# Reading a Helical Interface: A Minibinder on an ArsR Family Regulator

The target is an ArsR family transcriptional regulator from Actinomycetes.

Target sequence: MARSAVTRTSQGGEPAQPPSAPARPLRDQYVQVMKALADPVRLDMLRLIGSGDEYACTALETELPVGKSTISYHVKILNHAGLLSVQRRGRNFFYTVHKDVLDFYAPGILERLALALDSE

Starting binder sequence: SSEERERELRELQRELGRLGDRAERRLDGVERSESPEERRRYIREYAEVSQQAAETAEEILEVMEQ

Predicted complex (target, then binder):
Amino acid sequence: MARSAVTRTSQGGEPAQPPSAPARPLRDQYVQVMKALADPVRLDMLRLIGSGDEYACTALETELPVGKSTISYHVKILNHAGLLSVQRRGRNFFYTVHKDVLDFYAPGILERLALALDSE
Amino acid sequence: SSEERERELRELQRELGRLGDRAERRLDGVERSESPEERRRYIREYAEVSQQAAETAEEILEVMEQ
Repeated sequence: MARSAVTRTSQGGEPAQPPSAPARPLRDQYVQVMKALADPVRLDMLRLIGSGDEYACTALETELPVGKSTISYHVKILNHAGLLSVQRRGRNFFYTVHKDVLDFYAPGILERLALALDSE
Repeated sequence: SSEERERELRELQRELGRLGDRAERRLDGVERSESPEERRRYIREYAEVSQQAAETAEEILEVMEQ
């Protein structure tokens, strides 16, 4: 990935000399996404699942130091926020991160999660 | 009153902006960090700020509905 020189300076560079900032509609999905991002285990799950095209539930159980029921609980939260889809194939479950949704609400987060949570 | 609601929304929107800046600084901290323990701490802090952002955003939506 080539990183172009991006001038994403200053949200809030010059505060409010004009009192009317353009109102961007705040969506209910934003609330659910921020709640979904408010847990280190869920962030680690996003890193793992987002590293490829899809991710098997059984692989997630191997990689994370939490039990099946805890994983299921977190998957439900990620799914309800629209960050994850669940596909059942027989007795097995597969997860896909919706990278476009995640990047819309938290740009660049998967790269930073990989940096932070991938060990050597 | 309408003026009070507008002022309240403005204050909440500023707070949400500050929380966004704090969240970004935590992720920037990951990039600057020298140790895995420090990186995990920044990620935990990011999660805490995300919770605060969700709460503030929820409050904005509630005020807008009134």

Every structure and every binding outcome described here was estimated by computation; none has been measured.

## Helix 2 beside target Leu37 and Ala38

Step 1: with tyrosine in place of Asp21, serine in place of Arg40, asparagine in place of Ser50 and isoleucine in place of Ala57, the overall complex is predicted to be much more loosely bound. The starting design stays the best design so far. Binder residue 50 sits on helix 2 against target Leu37 and Ala38. Asparagine keeps both contacts, adds Met34, and its side chain hydrogen-bonds to the backbone of Leu37. Elsewhere the binder shifts: residue 57 trades target Leu26 and Tyr30 for Val31, and binder Leu16 loses Tyr30. Perhaps the bulkier isoleucine no longer fits where alanine did.

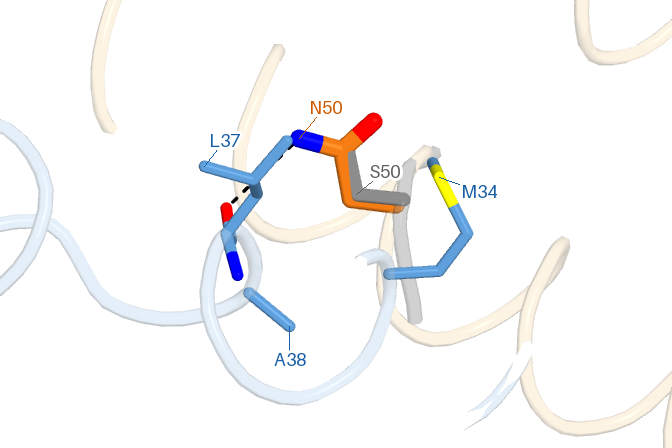
Asparagine in place of Ser50 (old side chain gray, new one orange) beside target Met34, Leu37 and Ala38 (blue). In every panel, a dashed line is a polar contact in that particular model; the description keeps to bonds found in a majority of the models.

Step 2: once alanine replaces Glu3, tyrosine Ser50, leucine Ile60 and phenylalanine Leu61, the interaction with the target is predicted to be undermined. The starting design is kept. Tyr50 reaches target Val6 and Met34 as well as Leu37 and Ala38, and Phe61 exchanges Leu26 and Asp28 for Arg27, Tyr30 and Val31. Against that, Leu60 loses the hold Ile60 had on Leu26, and Ala57 loses Leu26 too. Residue 3 touches nothing before or after. The loosened grip around Leu26 may outweigh the new contacts, though the four changes cannot be separated.

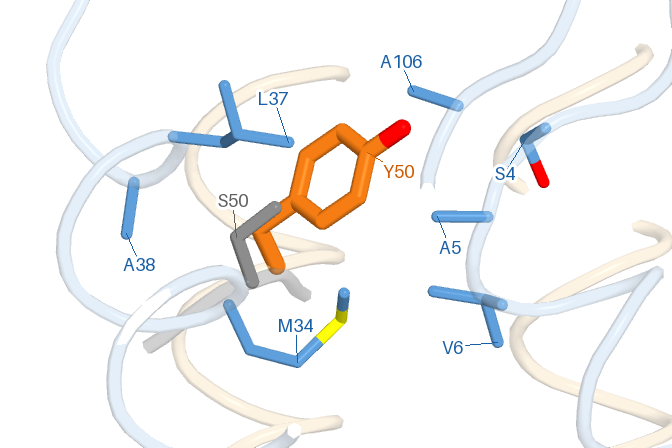
Tyrosine in place of Ser50, with target Val6, Met34, Leu37 and Ala38.

## The patch around target Tyr30

Step 3: when you put methionine in place of Leu16 and leucine in place of Ala57 into the binder, predicted affinity for the target falls sharply. The starting design carries on. Leu16 on helix 1 and Ala57 on helix 2 both rest on target Tyr30, and Ala57 also touches Leu26. With both changed, the model no longer settles on one way for the binder to sit, so no new contacts can be read. A likely reason is crowding, since leucine is larger than the alanine it replaces.

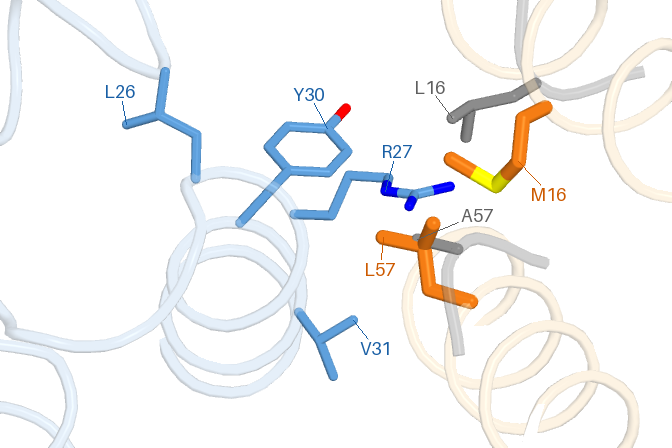
Leucine in place of Ala57 and methionine in place of Leu16, with target Leu26, Arg27, Tyr30 and Val31.

## Helix 1 and target Arg112

Step 4: proline in place of Leu27 and valine in place of Glu31 are together predicted to weaken binding. Neither is carried forward. Both positions face target Arg112 from helix 1: Leu27 lies against it, and Glu31 forms a salt bridge with it. Pro27 touches nothing on the target, and Val31 only grazes Leu115. The binder shifts, which brings its Arg39 onto target Leu117 but costs Leu61 its contact with Asp28. Valine has no charge to offer an arginine, which probably explains part of the loss.

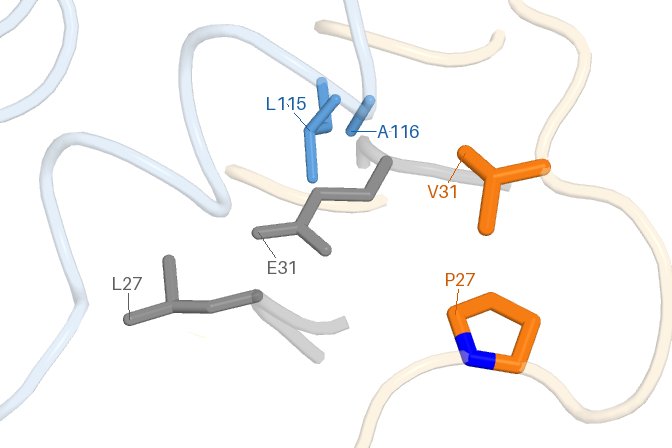
Valine in place of Glu31 and proline in place of Leu27, near target Leu115 and Ala116, with the old binder laid onto the new pose.

Step 5: with phenylalanine in place of Leu16 and isoleucine in place of Arg40, the overall complex is predicted to be much more loosely bound. The starting design remains the reference. Leu16 covers target Tyr30, while Arg40 on helix 2 has only a glancing touch on Ala116 and Leu117. The changed binder has no dependable placement, so its contacts are unknown. Phenylalanine is bulkier than leucine and may not fit against Tyr30, but the change at residue 40 could also contribute.

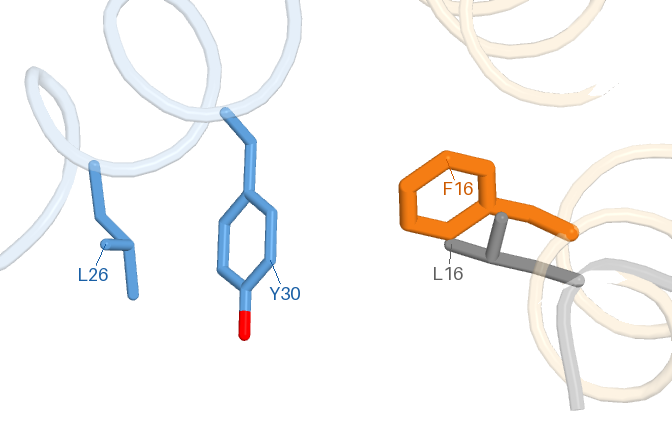
Phenylalanine in place of Leu16, with target Leu26 and Tyr30.

Step 6: once glutamine replaces Asp21, isoleucine Glu24, arginine Gln51 and leucine Ala57, the interaction with the target is predicted to be badly undermined. The starting design is kept. Glu24 makes a salt bridge with target Arg112, and Ala57 sits on Leu26 and Tyr30; Asp21 and Gln51 have only slight contact, with Gln11 and Ala38. No reliable new position emerges for the binder. Isoleucine cannot replace the negative charge facing Arg112, a plausible part of the loss.

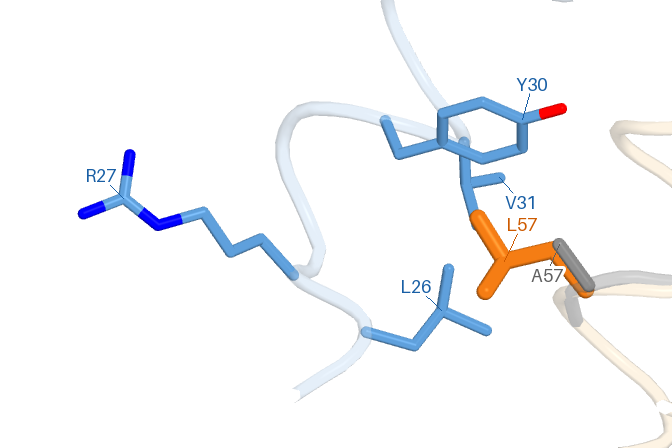
Leucine in place of Ala57, with target Leu26, Arg27, Tyr30 and Val31, the variant laid onto the earlier design's pose.

Step 7: when you put glutamate in place of both Leu27 and Ala54 into the binder, predicted affinity for the target falls sharply. The changes are dropped. Leu27 lies on target Arg112, and Ala54, on helix 2, lies on Met34 and Lys35. Opposite charges might look promising beside Arg112 and Lys35, yet the model cannot place this binder with any certainty. One possible reason is that a charged side chain at residue 54 sits poorly beside greasy Met34.

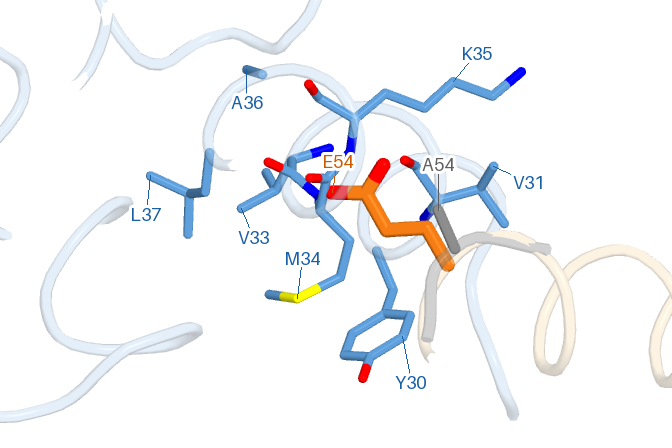
Glutamate in place of Ala54, with target Val31, Met34 and Lys35, the variant laid onto the earlier design's pose.

## The small residues of helix 2

Step 8: asparagine in place of Asp21, isoleucine in place of Val30, arginine in place of Ala47 and leucine in place of Ala57 are together predicted to weaken binding greatly. The starting design stands. Ala47 nestles against target Ala38, Asp39 and Pro40, Val30 against Leu115 and Ala116, and Ala57 against Leu26 and Tyr30. No trustworthy arrangement replaces these contacts. Large side chains at the two alanine positions may be too bulky, despite the possible attraction between Arg47 and target Asp39.

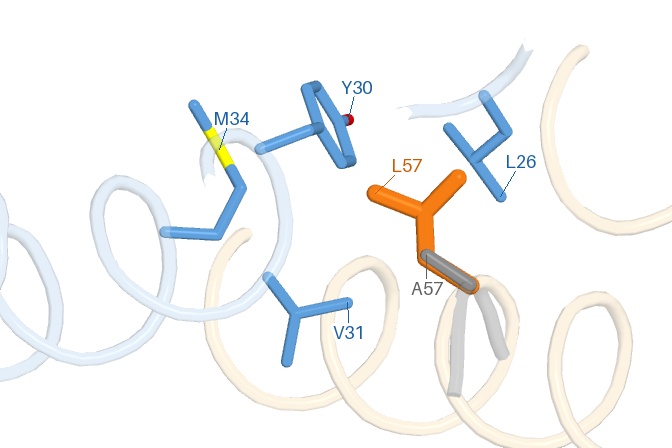
Leucine in place of Ala57, with target Leu26, Tyr30, Val31 and Met34, the variant laid onto the earlier design's pose.

Step 9: with isoleucine in place of Leu27, Tyr46 and Ser50, and valine in place of Arg39, the overall complex is predicted to be much more loosely bound. None of the four is carried forward. Tyr46 lies on target Leu43 and Ile109, Ser50 on Leu37 and Ala38, Leu27 on Arg112, and Arg39 on Ala116. The model gives no firm pose for the new binder. Isoleucine lacks tyrosine's broad aromatic ring, which may matter at residue 46, but four simultaneous changes leave the cause open.

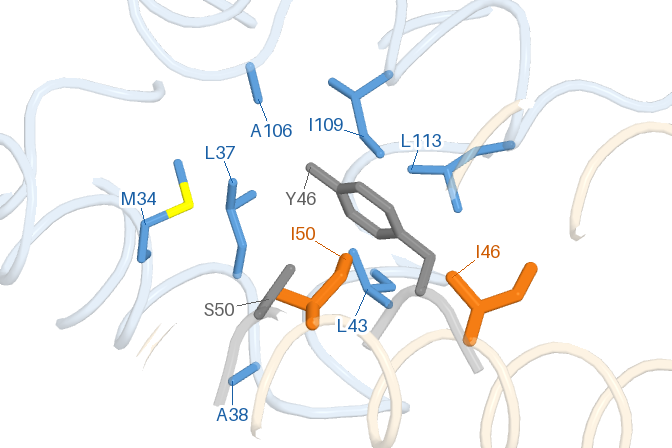
Isoleucine in place of Ser50 and Tyr46, with target Met34, Leu37, Ala38, Leu43 and Ile109.

Step 10: once valine replaces both Ala47 and Ala57, the interaction with the target is predicted to be badly undermined. The starting design is still the best design so far. Ala47 fits against target Ala38, Asp39 and Pro40; Ala57 fits against Leu26 and Tyr30. Valine is only modestly larger, yet the model finds no settled position for the binder. The simplest inference is that there is little spare room at one or both sites.

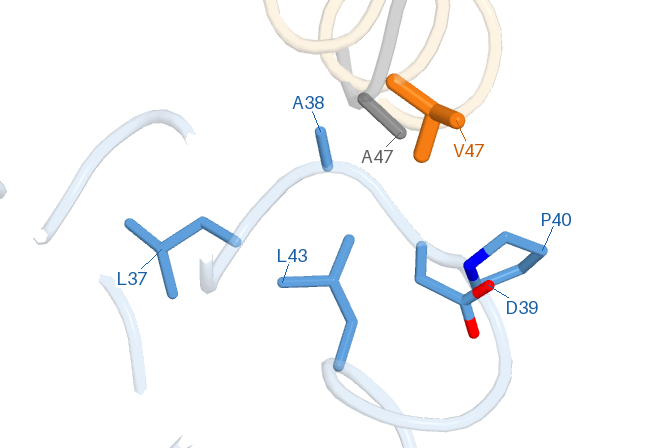
Valine in place of Ala47, with target Leu37, Ala38, Asp39, Pro40 and Leu43.

## Helix 2 across target Met34 and Lys35

Step 11: when you put aspartate in place of Ala54 and Glu58 into the binder, predicted affinity for the target falls sharply. The changes are set aside. Glu58 rests on target Val31 and forms a salt bridge with Lys35, next to where Ala54 meets Met34 and Lys35. The binder's new placement is too uncertain to interpret. Aspartate keeps the charge of Glu58 but is shorter, so it may not reach Lys35 as well.

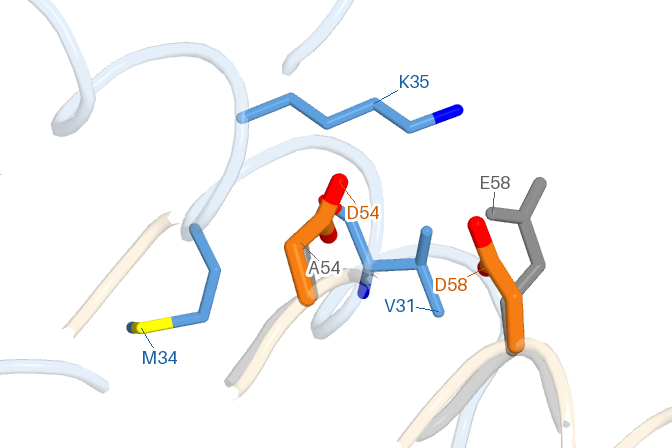
Aspartate in place of Ala54 and Glu58, with target Val31, Met34 and Lys35, the variant laid onto the earlier design's pose.

Step 12: arginine in place of Glu34, phenylalanine in place of Ser50, methionine in place of Ala53 and glutamate in place of Met64 are together predicted to improve binding. This version becomes the best design so far. Phe50 adds target Met34 to Leu37 and Ala38, Met53 stays on Met34, and Glu64 now brushes Arg27. Residue 34 touches nothing. As the binder shifts, Leu27 gains Leu113 and Leu61 gains Arg27, while some contacts with Leu26 and Ala116 disappear. Phenylalanine's large nonpolar surface suits these neighbors, a likely contribution to the gain.

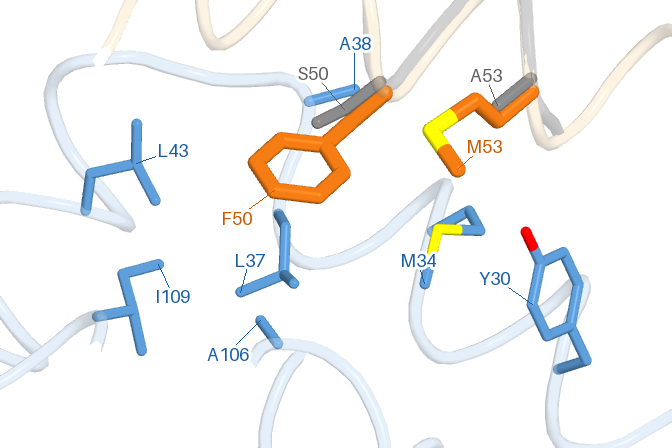
Phenylalanine in place of Ser50 and methionine in place of Ala53, with target Met34, Leu37, Ala38 and Ile109.

Step 13: with isoleucine in place of Leu27 and glutamate in place of Ala54, the overall complex is predicted to be much more loosely bound. The step 12 design stays in place. In it, Leu27 touches target Arg112 and Leu113, and Ala54 touches Met34 and Lys35. The changed binder again lacks a pose that can be relied on. A charge next to Met34 is a plausible cost, though isoleucine may share the blame.

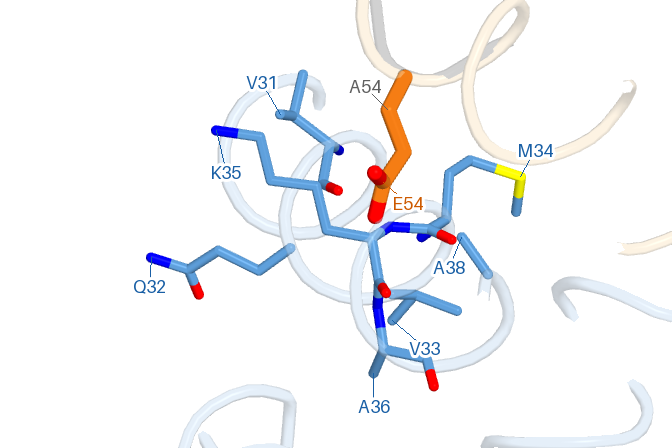
Glutamate in place of Ala54, with target Val31, Met34 and Lys35, the variant laid onto the earlier design's pose.

Step 14: once tryptophan replaces Ile43, leucine Ala47, valine Phe50 and lysine Ala54, the interaction with the target is predicted to be badly undermined. The step 12 design is kept. Ile43 lies on target Pro40 and Leu43, Ala47 on Ala38, Asp39 and Pro40, and Phe50 on Met34, Leu37 and Ala38. The model offers no clear replacement for these contacts. Lys54 would bring a positive charge close to positive Lys35, one likely source of trouble among several.

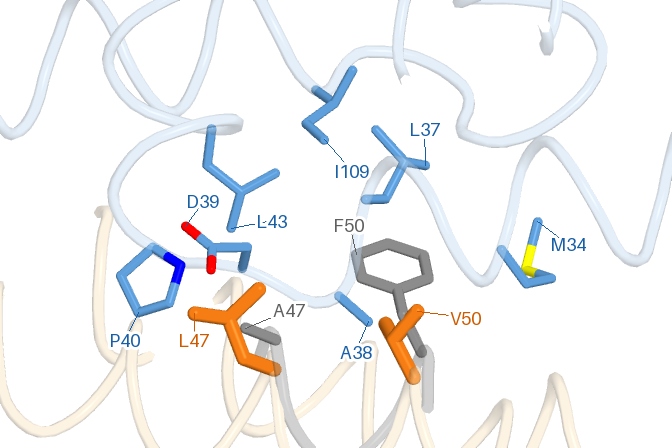
Valine in place of Phe50 and leucine in place of Ala47, with target Met34, Leu37, Ala38, Asp39 and Pro40, the variant laid onto the earlier design's pose.

## The edge at target Ala116 and Leu117

Step 15: when you put glutamine in place of Gly29 and phenylalanine in place of Arg39 into the binder, predicted affinity for the target rises. This is now the best design so far. Arg39, at the start of helix 2, touches only target Ala116; Phe39 covers Asp44, Arg47, Ala116 and Leu117. Nearby, the backbone of binder Ser33 gains a hydrogen bond with the backbone of Leu117. Gln29 makes no contact of its own. The broad aromatic side chain probably helps by covering more of this edge.

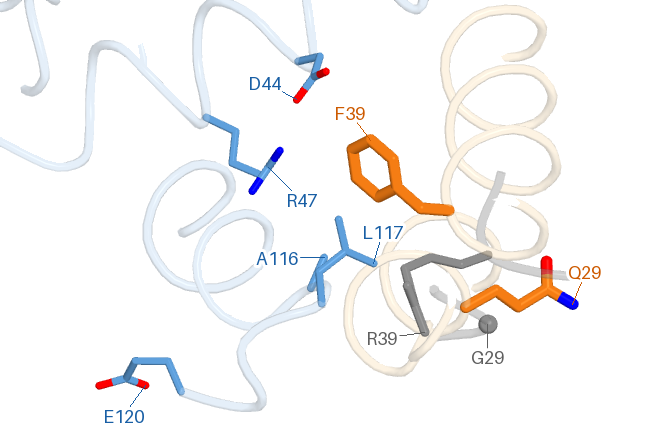
Phenylalanine in place of Arg39 and glutamine in place of Gly29, with target Asp44, Arg47, Ala116 and Leu117.

## Charges and rings on both helices

Step 16: glutamate in place of Asp28 and tyrosine in place of Ala54 are together predicted to have almost no effect on binding. The step 15 design is retained. Asp28 has a salt bridge with target Arg112, which Glu28 reduces to a light touch. Tyr54 keeps Met34 and Lys35 and adds Val31. The added aromatic contact may offset the weakened charge pairing, but the two effects were not tested apart.

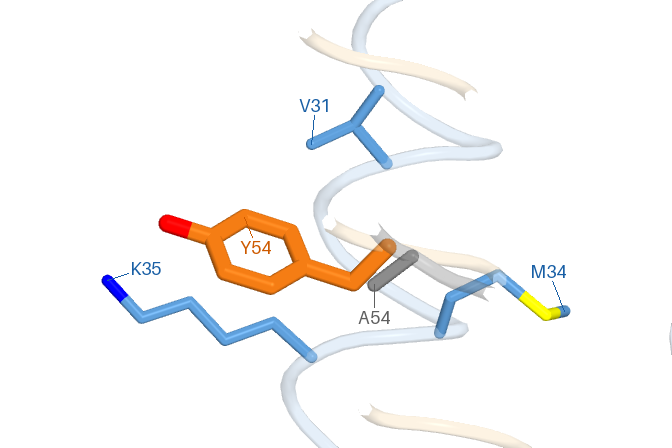
Tyrosine in place of Ala54, with target Val31, Met34 and Lys35.

## Helix 2 along target Pro40 and Leu43

Step 17: with leucine in place of Ile43 and Arg44, glycine in place of Ala47 and tyrosine in place of Leu61, the overall complex is predicted to be much more loosely bound. The step 15 design remains the reference. Ile43 had held target Pro40, Leu43 and Asp44; in the shifted pose, the new leucine at 43 meets Tyr30 instead. Gly47 loses Ala38, Asp39 and Pro40, and Tyr61 loses Arg27. Glycine has no side chain with which to hold that surface, which may help explain the shift.

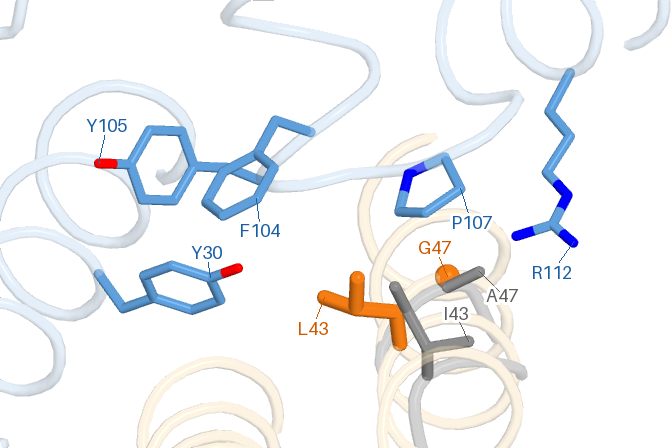
Leucine in place of Ile43 and glycine in place of Ala47, near target Tyr30, Pro107 and Arg112, with the old binder laid onto the new pose.

Step 18: once aspartate replaces Glu24 and leucine replaces Tyr46, the interaction with the target is predicted to be preserved, about as in the best design so far. The step 15 design is not displaced. Asp24 keeps the salt bridge with target Arg112 and adds a hydrogen bond from its own backbone. Leu46 holds Leu43 but gives up Ile109, which binder Leu27 now touches. Keeping the negative charge at residue 24 probably helps the balance hold.

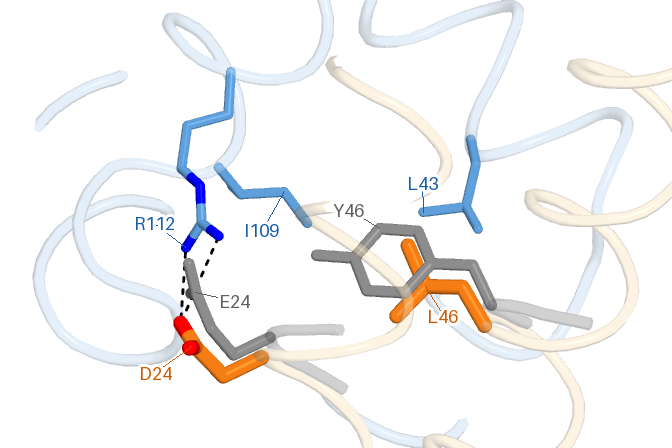
Aspartate in place of Glu24 and leucine in place of Tyr46, with target Leu43, Ile109 and Arg112.

## The best design overall

The design from step 15 is the best overall, and its predicted binding is far stronger than that of the starting design. It carries the changes from steps 12 and 15.

Final binder sequence: SSEERERELRELQRELGRLGDRAERRLDQVERSRSPEEFRRYIREYAEVFQQMAETAEEILEVEEQ

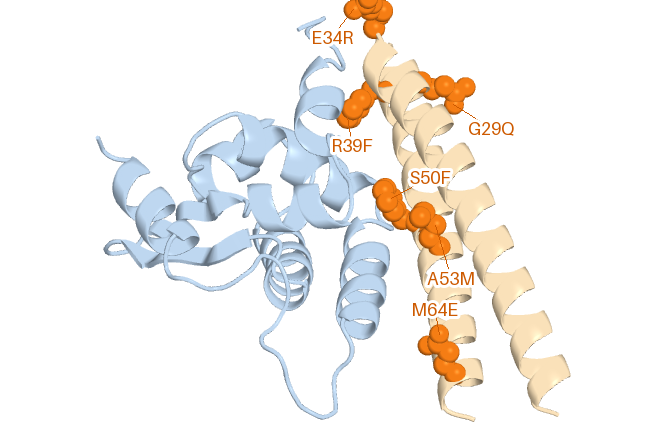
The whole final complex, with the target in pale blue, the binder in pale orange, and the side chains that differ from the start as orange spheres.

## What this target wants from a binder

The predictions favor a binder whose helix 1 brings negative charge to target Arg112. Residues 24, 28 and 31 do this, and aspartate or glutamate is acceptable at 24. Uncharged replacements at 24 and 31 appear only in weakened designs. Leu27 belongs beside them, touching Arg112 and Leu113, and Leu16 is best left on Tyr30.

On helix 2, a large nonpolar ring is favored at residue 50, against Met34, Leu37 and Ala38, and at residue 39, against the edge formed by Asp44, Arg47, Ala116 and Leu117. Ring size alone is not a guarantee: tyrosine at 50 came in a weaker set. Ile43 is worth keeping on Pro40 and Leu43, and residue 46 seems to accept tyrosine or leucine.

Alanine is the safest choice at 47 and 57, where every larger side chain tried, and glycine at 47, came with a loss. At 54, alanine or tyrosine is favored and charged side chains are best avoided. Glutamate suits 58, facing Lys35, and 64, where it pairs with Arg27 in the final model.

These lessons keep one doubt. Every step combined changes, so each position's own share in the predicted outcome remains an inference.